Q: What is the target?

A: A NadR/Ttd14 AAA domain-containing protein from Chloroflexota, possibly just one domain of it. The binder is a nanobody.

Q: Here are the sequences.

Target: MTNTPPTIAVVGPCASGKSTLIEKLKKRGYTAKHIAQEHSFVPDLWRKRAEPDVLIYLDVSFEESKQRQNISESPKSLYKNQIERLRHAREHADLFLNTTNLTPGEVFQQVQEYINQLKL

Starting nanobody: QVQLQESGGGLVQAGGSLRLSCAASGNITERSPMGWYRQAPGKEREFVAGIFRRWTNYADSVKGRFTISRDNAKNTVYLQMNSLKPEDTAVYYCAAKLGPYAPLYWGQGTQVTVSS

Computed backbone of the complex, before any changes:
């Protein structure tokens, strides 16, 4: 039993907002890790790399991902491969957020509220 | 339905130790936040300690003296109370949520009395 801050891992497809969320969490004193699960052939890389107290899955639609990356043409198969690599993490996520219609601030607010609700 | 049953309360001299247990039943799982509150006579019920997986948190008044732990195989949470003070005298309540946004469930409470 330790009195350490919780370890938070964030996963999701490209352009789902992982890095922005992690930066906001770190500024508030959380231990937050970006896990490149969407690029890994190891199904549970997130667990092996971080062993987090809280796993957050940020989702984004294919079309919104393209827009956020400023890519007009991209094979949907690349996106589908990322989703496949994320399957294990999605099944184990403590919080799933679809970010397609959310701002970075709205995502952070929902994550912060979720973490606060884990406290009694 | 959730049921929480505390045990381990009693009378102890200042500087002593007690270990409280809370056996949980119903739909409580390892993903259910659990913890302890206490209520002294004439005061509002106050947070003591909470646990979610390996993440623990404590009220400032008990940090360094109290330790919360959890045995998921027994679905039981513990509060080890060391260096007890008369100010720790209260009814101690086990508390749990089925999930983060669910309402709190309460145990019946167990009396802890610390004499000087």
């Amino acid at each position: 039993m330790t009195n350490t801050p919780p370890t938070i891992a964030v996963v999701g497809p490209c352009a789902s907002g992982k890095s922005t969320l992690i930066e906001k969490l770190k500024k508030r004193g959380y231990t937050a890790k970006h896990i490149a699960q969407e690029h890994s052939f190891v199904p549970d890389l997130w667990r092996k790399r971080a062993e987090p107290d809280v796993l957050i899955y940020l989702d984004v639609s294919f079309e919104e991902s393209k827009q956020r990356q400023n890519i007009s043409e991209s094979p949907k198969s690349l996106y589908k491969n990322q989703i496949e690599r994320l399957r294990h993490a999605r099944e184990h996520a403590d919080l799933f957020l679809n970010t397609t219609n959310l701002t970075p601030g709205e995502v952070f607010q929902q994550v912060q509220e979720y973490i606060n609700q884990l406290k009694l | 339905q959730v049921q929480l049953q505390e045990s381990g309360g009693g009378l102890v001299q200042a500087g002593g130790s007690l270990r409280l247990s809370c056996a949980a039943s119903g739909n409580i799982t390892e993903r259910s936040p659990m913890g302890w509150y206490r209520q002294a006579p004439g005061k509002e019920r106050e947070f003591v300690a909470g646990i979610f997986r390996r993440w623990t948190n404590y009220a400032d008044s008990v940090k360094g003296r109290f330790t919360i732990s959890r045995d998921n195989a027994k679905n039981t949470v513990y509060l080890q109370m060391n260096s007890l003070k008369p100010e720790d005298t209260a009814v101690y309540y086990c508390a749990a949520k089925l999930g983060p946004y669910a309402p709190l469930y309460w145990g019946q409470g167990t009396q802890v009395t610390v004499s000087s």

Where is the site?

A: Around the target's C-terminal helix and tail, its N-terminus and two loops bearing D53 and D94. Numbering is sequential along each chain, not an antibody scheme. All structures and binding outcomes here are computed, not measured.

Q: Take the nanobody's G to M at position 35 and K to V at position 97. Which binds more tightly, this variant or the start?

A: The start, by a wide predicted margin. In CDR3, K97 hydrogen-bonds to the backbone of target Q117 and K119 and lies against L120. Valine cannot make those bonds and only touches Q117. In CDR1, M35 adds bulk against target L118 and K119, and the pose shifts.

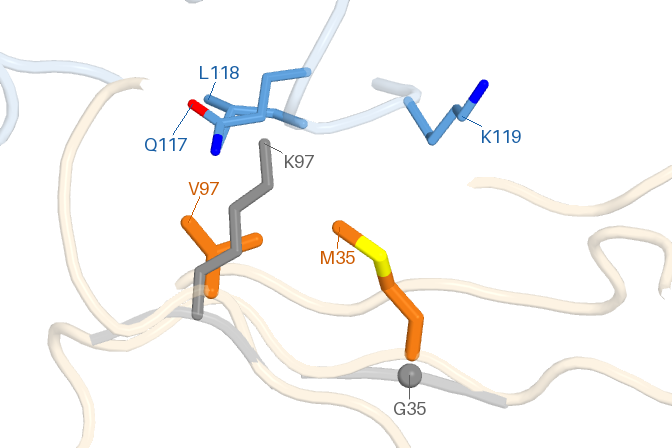
Mutations K97V and G35M near target Q117, L118 and K119, with the old binder laid onto the new pose, old side chains gray, new ones orange and target residues blue. Here and below, any dashes link polar atoms that lie close in one sampled model; the text counts only contacts that most of the models share.

Q: Is K to F at position 97, with L to A at position 104, a better binder?

A: No, it is predicted to be far poorer, with no reliable pose. Phenylalanine lacks lysine's hydrogen-bonding amine, and alanine shortens a CDR3 side chain that grazed target L120. Either could matter.

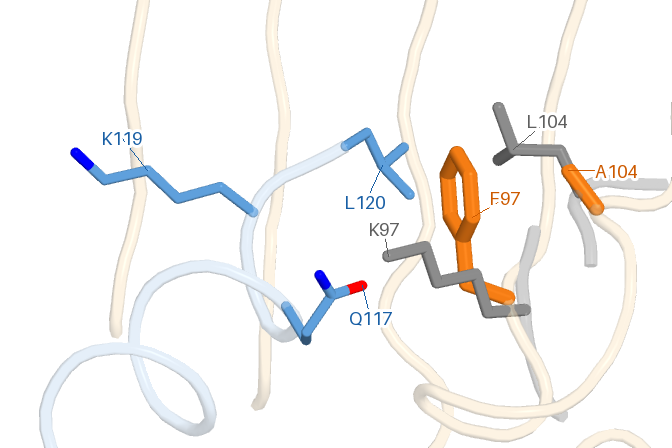
K97F and L104A laid onto the earlier pose, near target Q117, K119 and L120.

Q: Would one anticipate weaker binding from R to I at position 53 and Y to N at position 101?

A: Yes, weaker binding is predicted. In CDR2, R53 bonds to the target's D53 backbone and pairs with D94; uncharged isoleucine merely rests against D53. In CDR3, N101 trades ring packing on target Y114 and Q117 for a hydrogen bond to Q117.

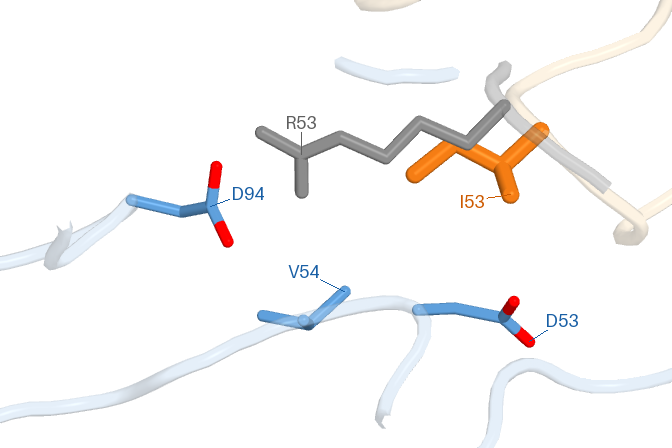
R53I beside target D53, V54 and D94.

Q: With T to Q at position 56 and P to M at position 100, does the binder hold on differently?

A: Yes, it loses hold in the model. Position 56 in CDR2 only skims the target's N-terminus either way. In CDR3, M100 keeps target Y114 and Q117 but loses proline's contact with L118, while binder Y101 leaves Y114. A compact residue may seat this loop better.

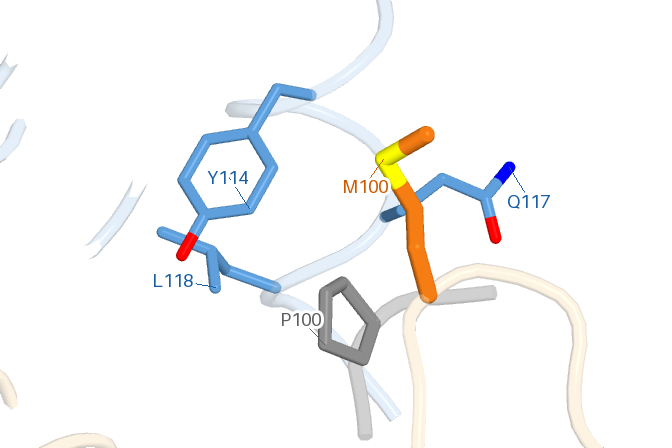
P100M beside target Y114, Q117 and L118.

Q: Is G to Y at position 35, with K to W at position 97, likely to gain or lose affinity?

A: It is predicted to lose a great deal, and no dependable pose emerges. K97's backbone bonds are given up, and two large rings may crowd the target's tail.

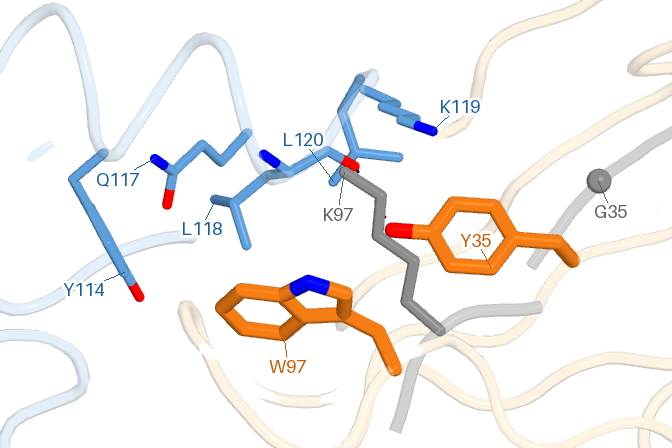
K97W and G35Y near target Y114 and Q117 through L120.

Q: Is W to Y at position 55, with P to V at position 100, an upgrade or a downgrade?

A: A predicted upgrade, and both mutations carry into the new running best. In CDR2, Y55 keeps tryptophan's contacts with target P6, L118 and K119, drops D53 and I115, and adds P5. V100 retains all of proline's partners. Binder T56 now hydrogen-bonds to target T4, perhaps because the smaller neighboring ring lets the chains approach.

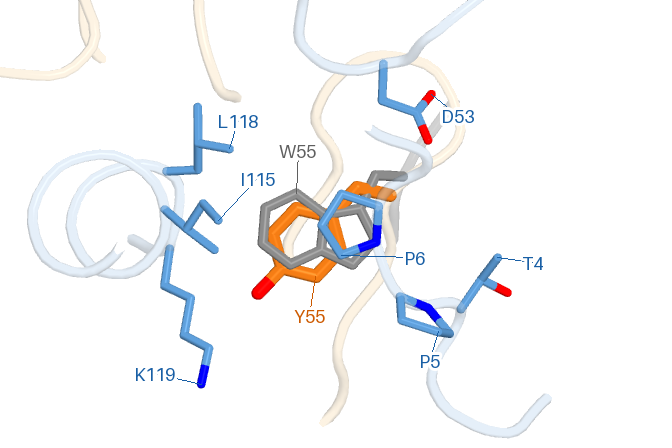
W55Y among target T4, P5, P6, D53, I115, L118 and K119.

Q: Compare G to N at position 35 and R to N at position 54 with the running best. Which binds more tightly?

A: The running best, by far, in the prediction. R54 in CDR2 forms salt bridges with target E51 and D53, whereas short, neutral asparagine hardly reaches D53. N35 only brushes the tail, offering little in return.

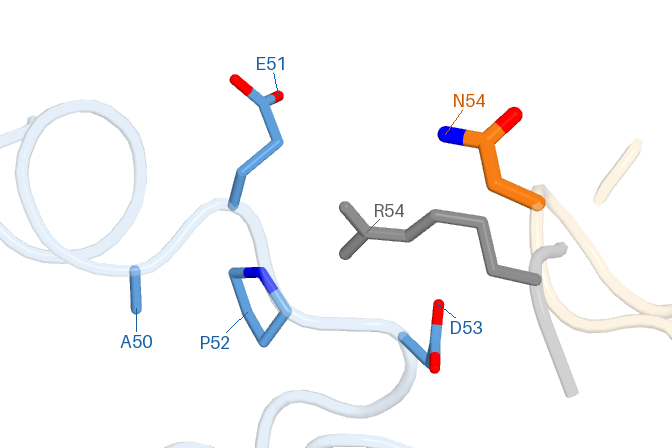
R54N beside target A50, E51, P52 and D53.

Q: Does P to T at position 33, with G to L at position 50, make a better binder?

A: No, a much poorer one is predicted. In CDR1, T33 replaces proline's packing on target L118 with a bond to its backbone and contact with L120. In CDR2, L50 presses on K119 and L120, which glycine hardly met. Binder Y55 loses L118, so the added bulk may unsettle the tail.

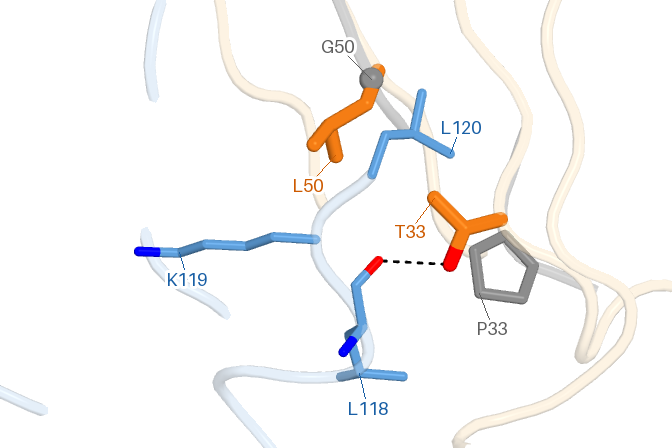
P33T and G50L beside target L118, K119 and L120.

Q: Should we expect weaker binding from Y to I at position 55 and L to F at position 104?

A: Yes, much weaker binding is expected. I55 touches target P6 and D53 but loses P5, L118 and K119, perhaps because its branched shape lacks the reach. Binder T56 loses its backbone bond to T4. F104 meets target L120, as leucine did.

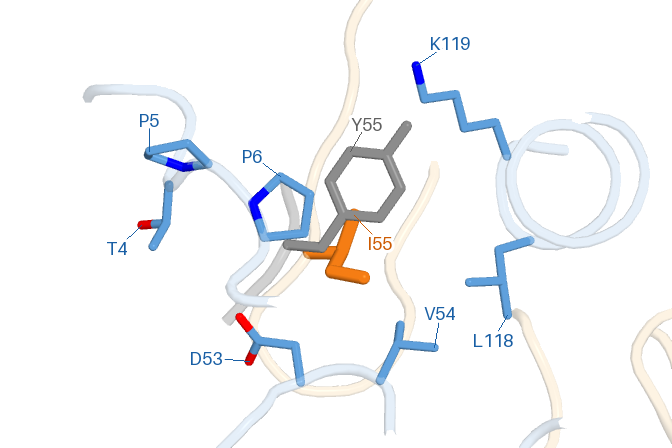
Y55I among target T4, P5, P6, D53, V54, L118 and K119.

Q: Do Y to G at position 55 and Y to N at position 58 change the hold?

A: Yes, the modelled hold weakens greatly. Glycine vacates the space between target P6 and L118. In CDR2, N58 keeps the backbone bond to target N3 but loses the ring's packing on M1 and T2.

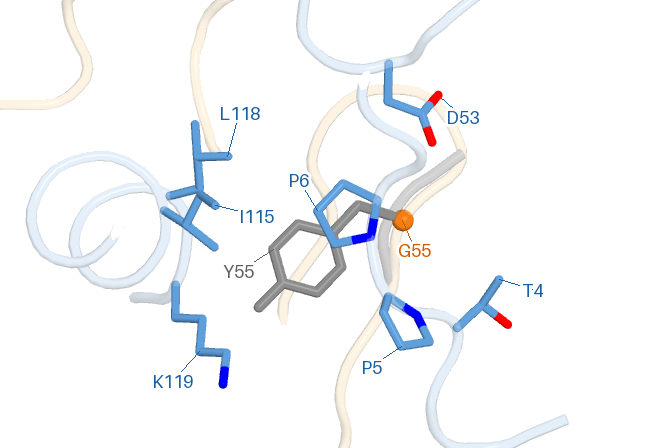
Y55G among target T4, P5, P6, D53, I115, L118 and K119.

Q: Assess R to Y at position 31 with G to T at position 35. Does affinity rise or fall?

A: Predicted affinity falls sharply, with no trustworthy pose. R31 in CDR1 bonded to the backbone of target H92 and A93 and paired with D94. Tyrosine lacks that charge, though threonine's bulk near L120 may also contribute.

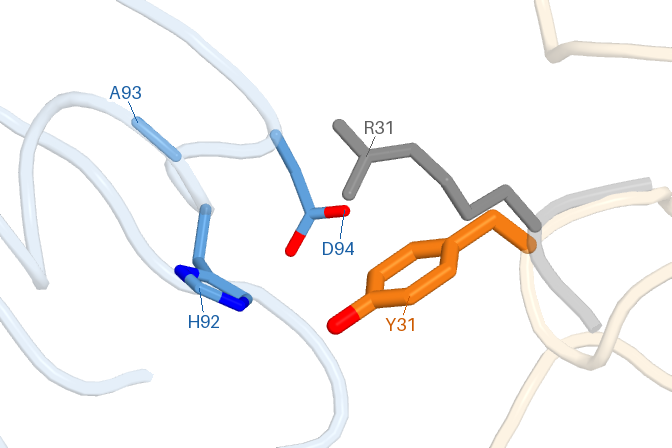
R31Y laid onto the earlier pose, near target H92, A93 and D94.

Q: Upgrade or downgrade: Y to D at position 55 and V to E at position 100?

A: A large predicted downgrade, and the pose is uncertain. Both original side chains packed on target L118. Carboxylates are costly to bury in such greasy surroundings, and nearby target D53 may repel the aspartate.

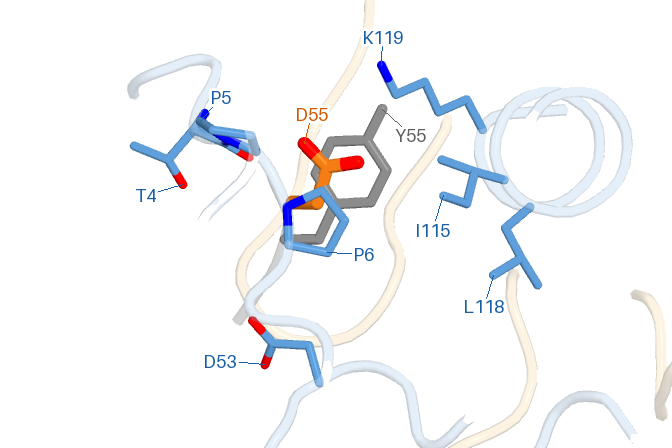
Y55D among target T4, P5, P6, D53, I115, L118 and K119.

Q: Which binds more tightly, the running best or R to S at position 31 with Y to H at position 101?

A: The running best is predicted to. Serine makes no lasting contact, forfeiting the salt bridge to target D94. Histidine's smaller ring keeps target Q117 but loses Y114.

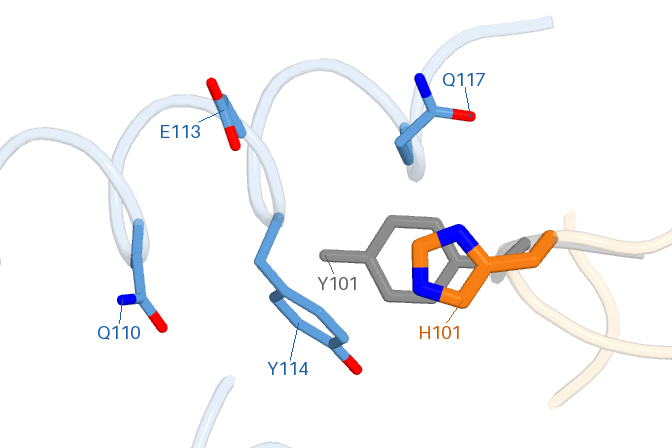
Y101H beside target Q110, E113, Y114 and Q117.

Q: Is F to I at position 52, with K to G at position 97, an improvement?

A: No, predicted binding is far poorer, without a credible pose. The variant removes both a CDR2 ring lying on target L118 and the lysine that bonds to the tail.

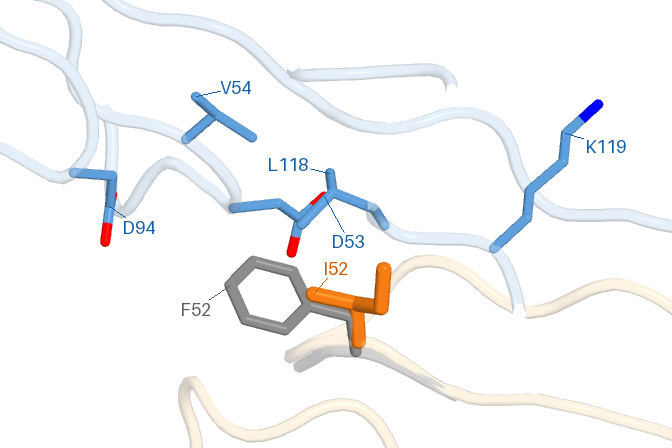
F52I laid onto the earlier pose, near target D53, V54, D94, L118 and K119.

Q: Would Y to A at position 58 and Y to W at position 101 be expected to bind less well?

A: Yes, that is the prediction. W101 adds target E113 to tyrosine's contacts, but A58 abandons M1 and T2, and framework G64 and F66 lose their backbone bonds to target M1. The N-terminal losses plausibly outweigh the gain.

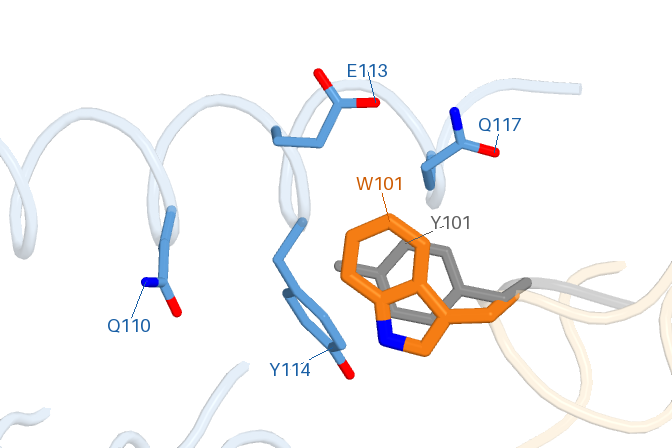
Y101W beside target Q110, E113, Y114 and Q117.

Q: If we swap in R to N at position 53 and Y to N at position 55, does the grip change?

A: Yes, the computed grip is much weaker. Both asparagines find target backbone to bond with, but position 53 loses its salt bridge to D94, and position 55 loses L118 and K119. The new bonds apparently cannot replace charge pairing and nonpolar packing.

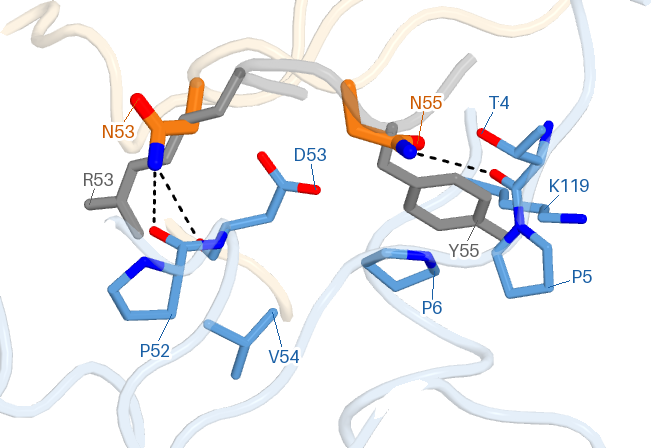
Y55N and R53N near target T4, P5, P6, P52, D53, V54 and K119.

Q: Is G to S at position 50, with Y to M at position 55, likely to gain or lose affinity?

A: A gain is predicted, and both mutations enter the running best. Where glycine only grazed target L120, small, polar S50 bonds to the K119 backbone and nestles against K119 and L120. Flexible M55 gives up P5 but keeps P6, L118 and K119, so a ring seems unnecessary there. Neither mutation can take sole credit.

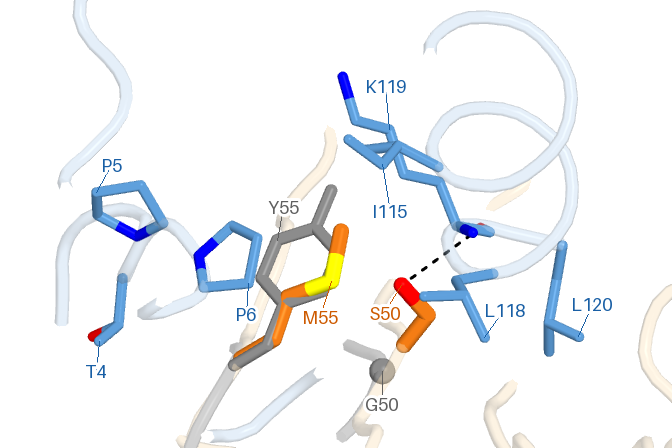
Y55M and G50S near target T4, P5, P6, I115, L118, K119 and L120.

Q: Do F to V at position 52 and K to T at position 97 amount to an upgrade or a downgrade?

A: A steep downgrade in the model. V52 still touches target L118, but T97 loses lysine's bonds to Q117 and scarcely reaches L120, probably because it is too short. Binder P33 also slips off L118.

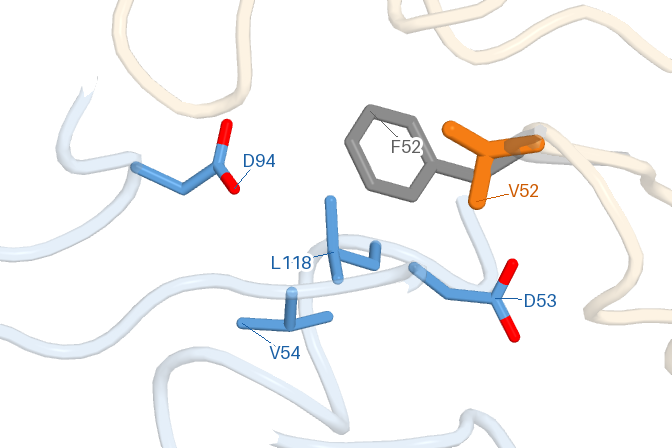
F52V beside target D53, V54, D94 and L118.

Q: Compare M to F at position 55 and Y to W at position 58 with the running best. Which is tighter?

A: The running best, as modelled. F55 adds target P5 and I115, and W58 adds bonds to the M1 and T2 backbone, while binder N57 loses N3 and G64 loses M1. The contacts do not clearly explain the decline.

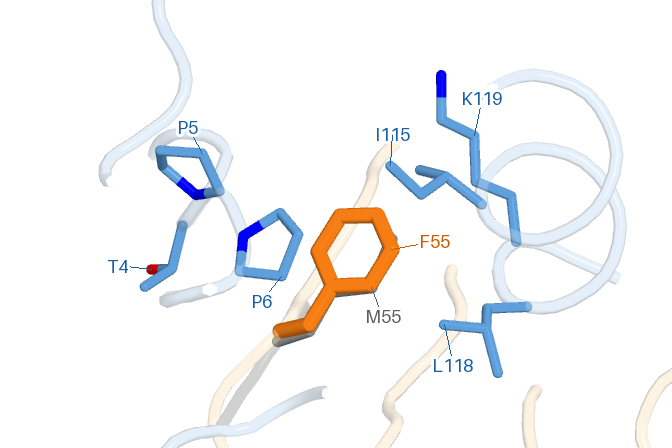
M55F among target T4, P5, P6, I115, L118 and K119.

Q: Which design is best overall?

A: The one with S50, M55 and V100, predicted to bind far better than the start through a confidently modelled interface.

Its sequence: QVQLQESGGGLVQAGGSLRLSCAASGNITERSPMGWYRQAPGKEREFVASIFRRMTNYADSVKGRFTISRDNAKNTVYLQMNSLKPEDTAVYYCAAKLGVYAPLYWGQGTQVTVSS

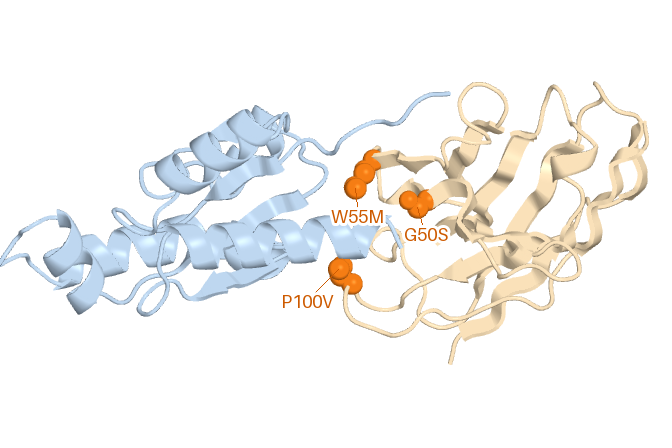
The final complex, with the target pale blue, the binder pale orange and side chains that differ from the start as orange spheres.

Q: What does this target want from a binder?

A: Mutations came in pairs, so individual roles are inferred. The predictions favor nonpolar contact around target L118 from binder P33, F52, a compact V100 and methionine or tyrosine at position 55. Along the target's tail, they favor long, hydrogen-bonding K97, a small serine at position 50 and glycine at 35. Binder R31, R53 and R54 suit the acidic loops, Y101 covers target Y114 and Q117, and T56 and Y58 hold the N-terminus.

They argue against replacing K97 or those arginines, adding bulk at position 35, putting leucine at 50, or placing short polar or acidic residues at 55. Larger side chains that simply add contacts do not reliably improve predicted binding.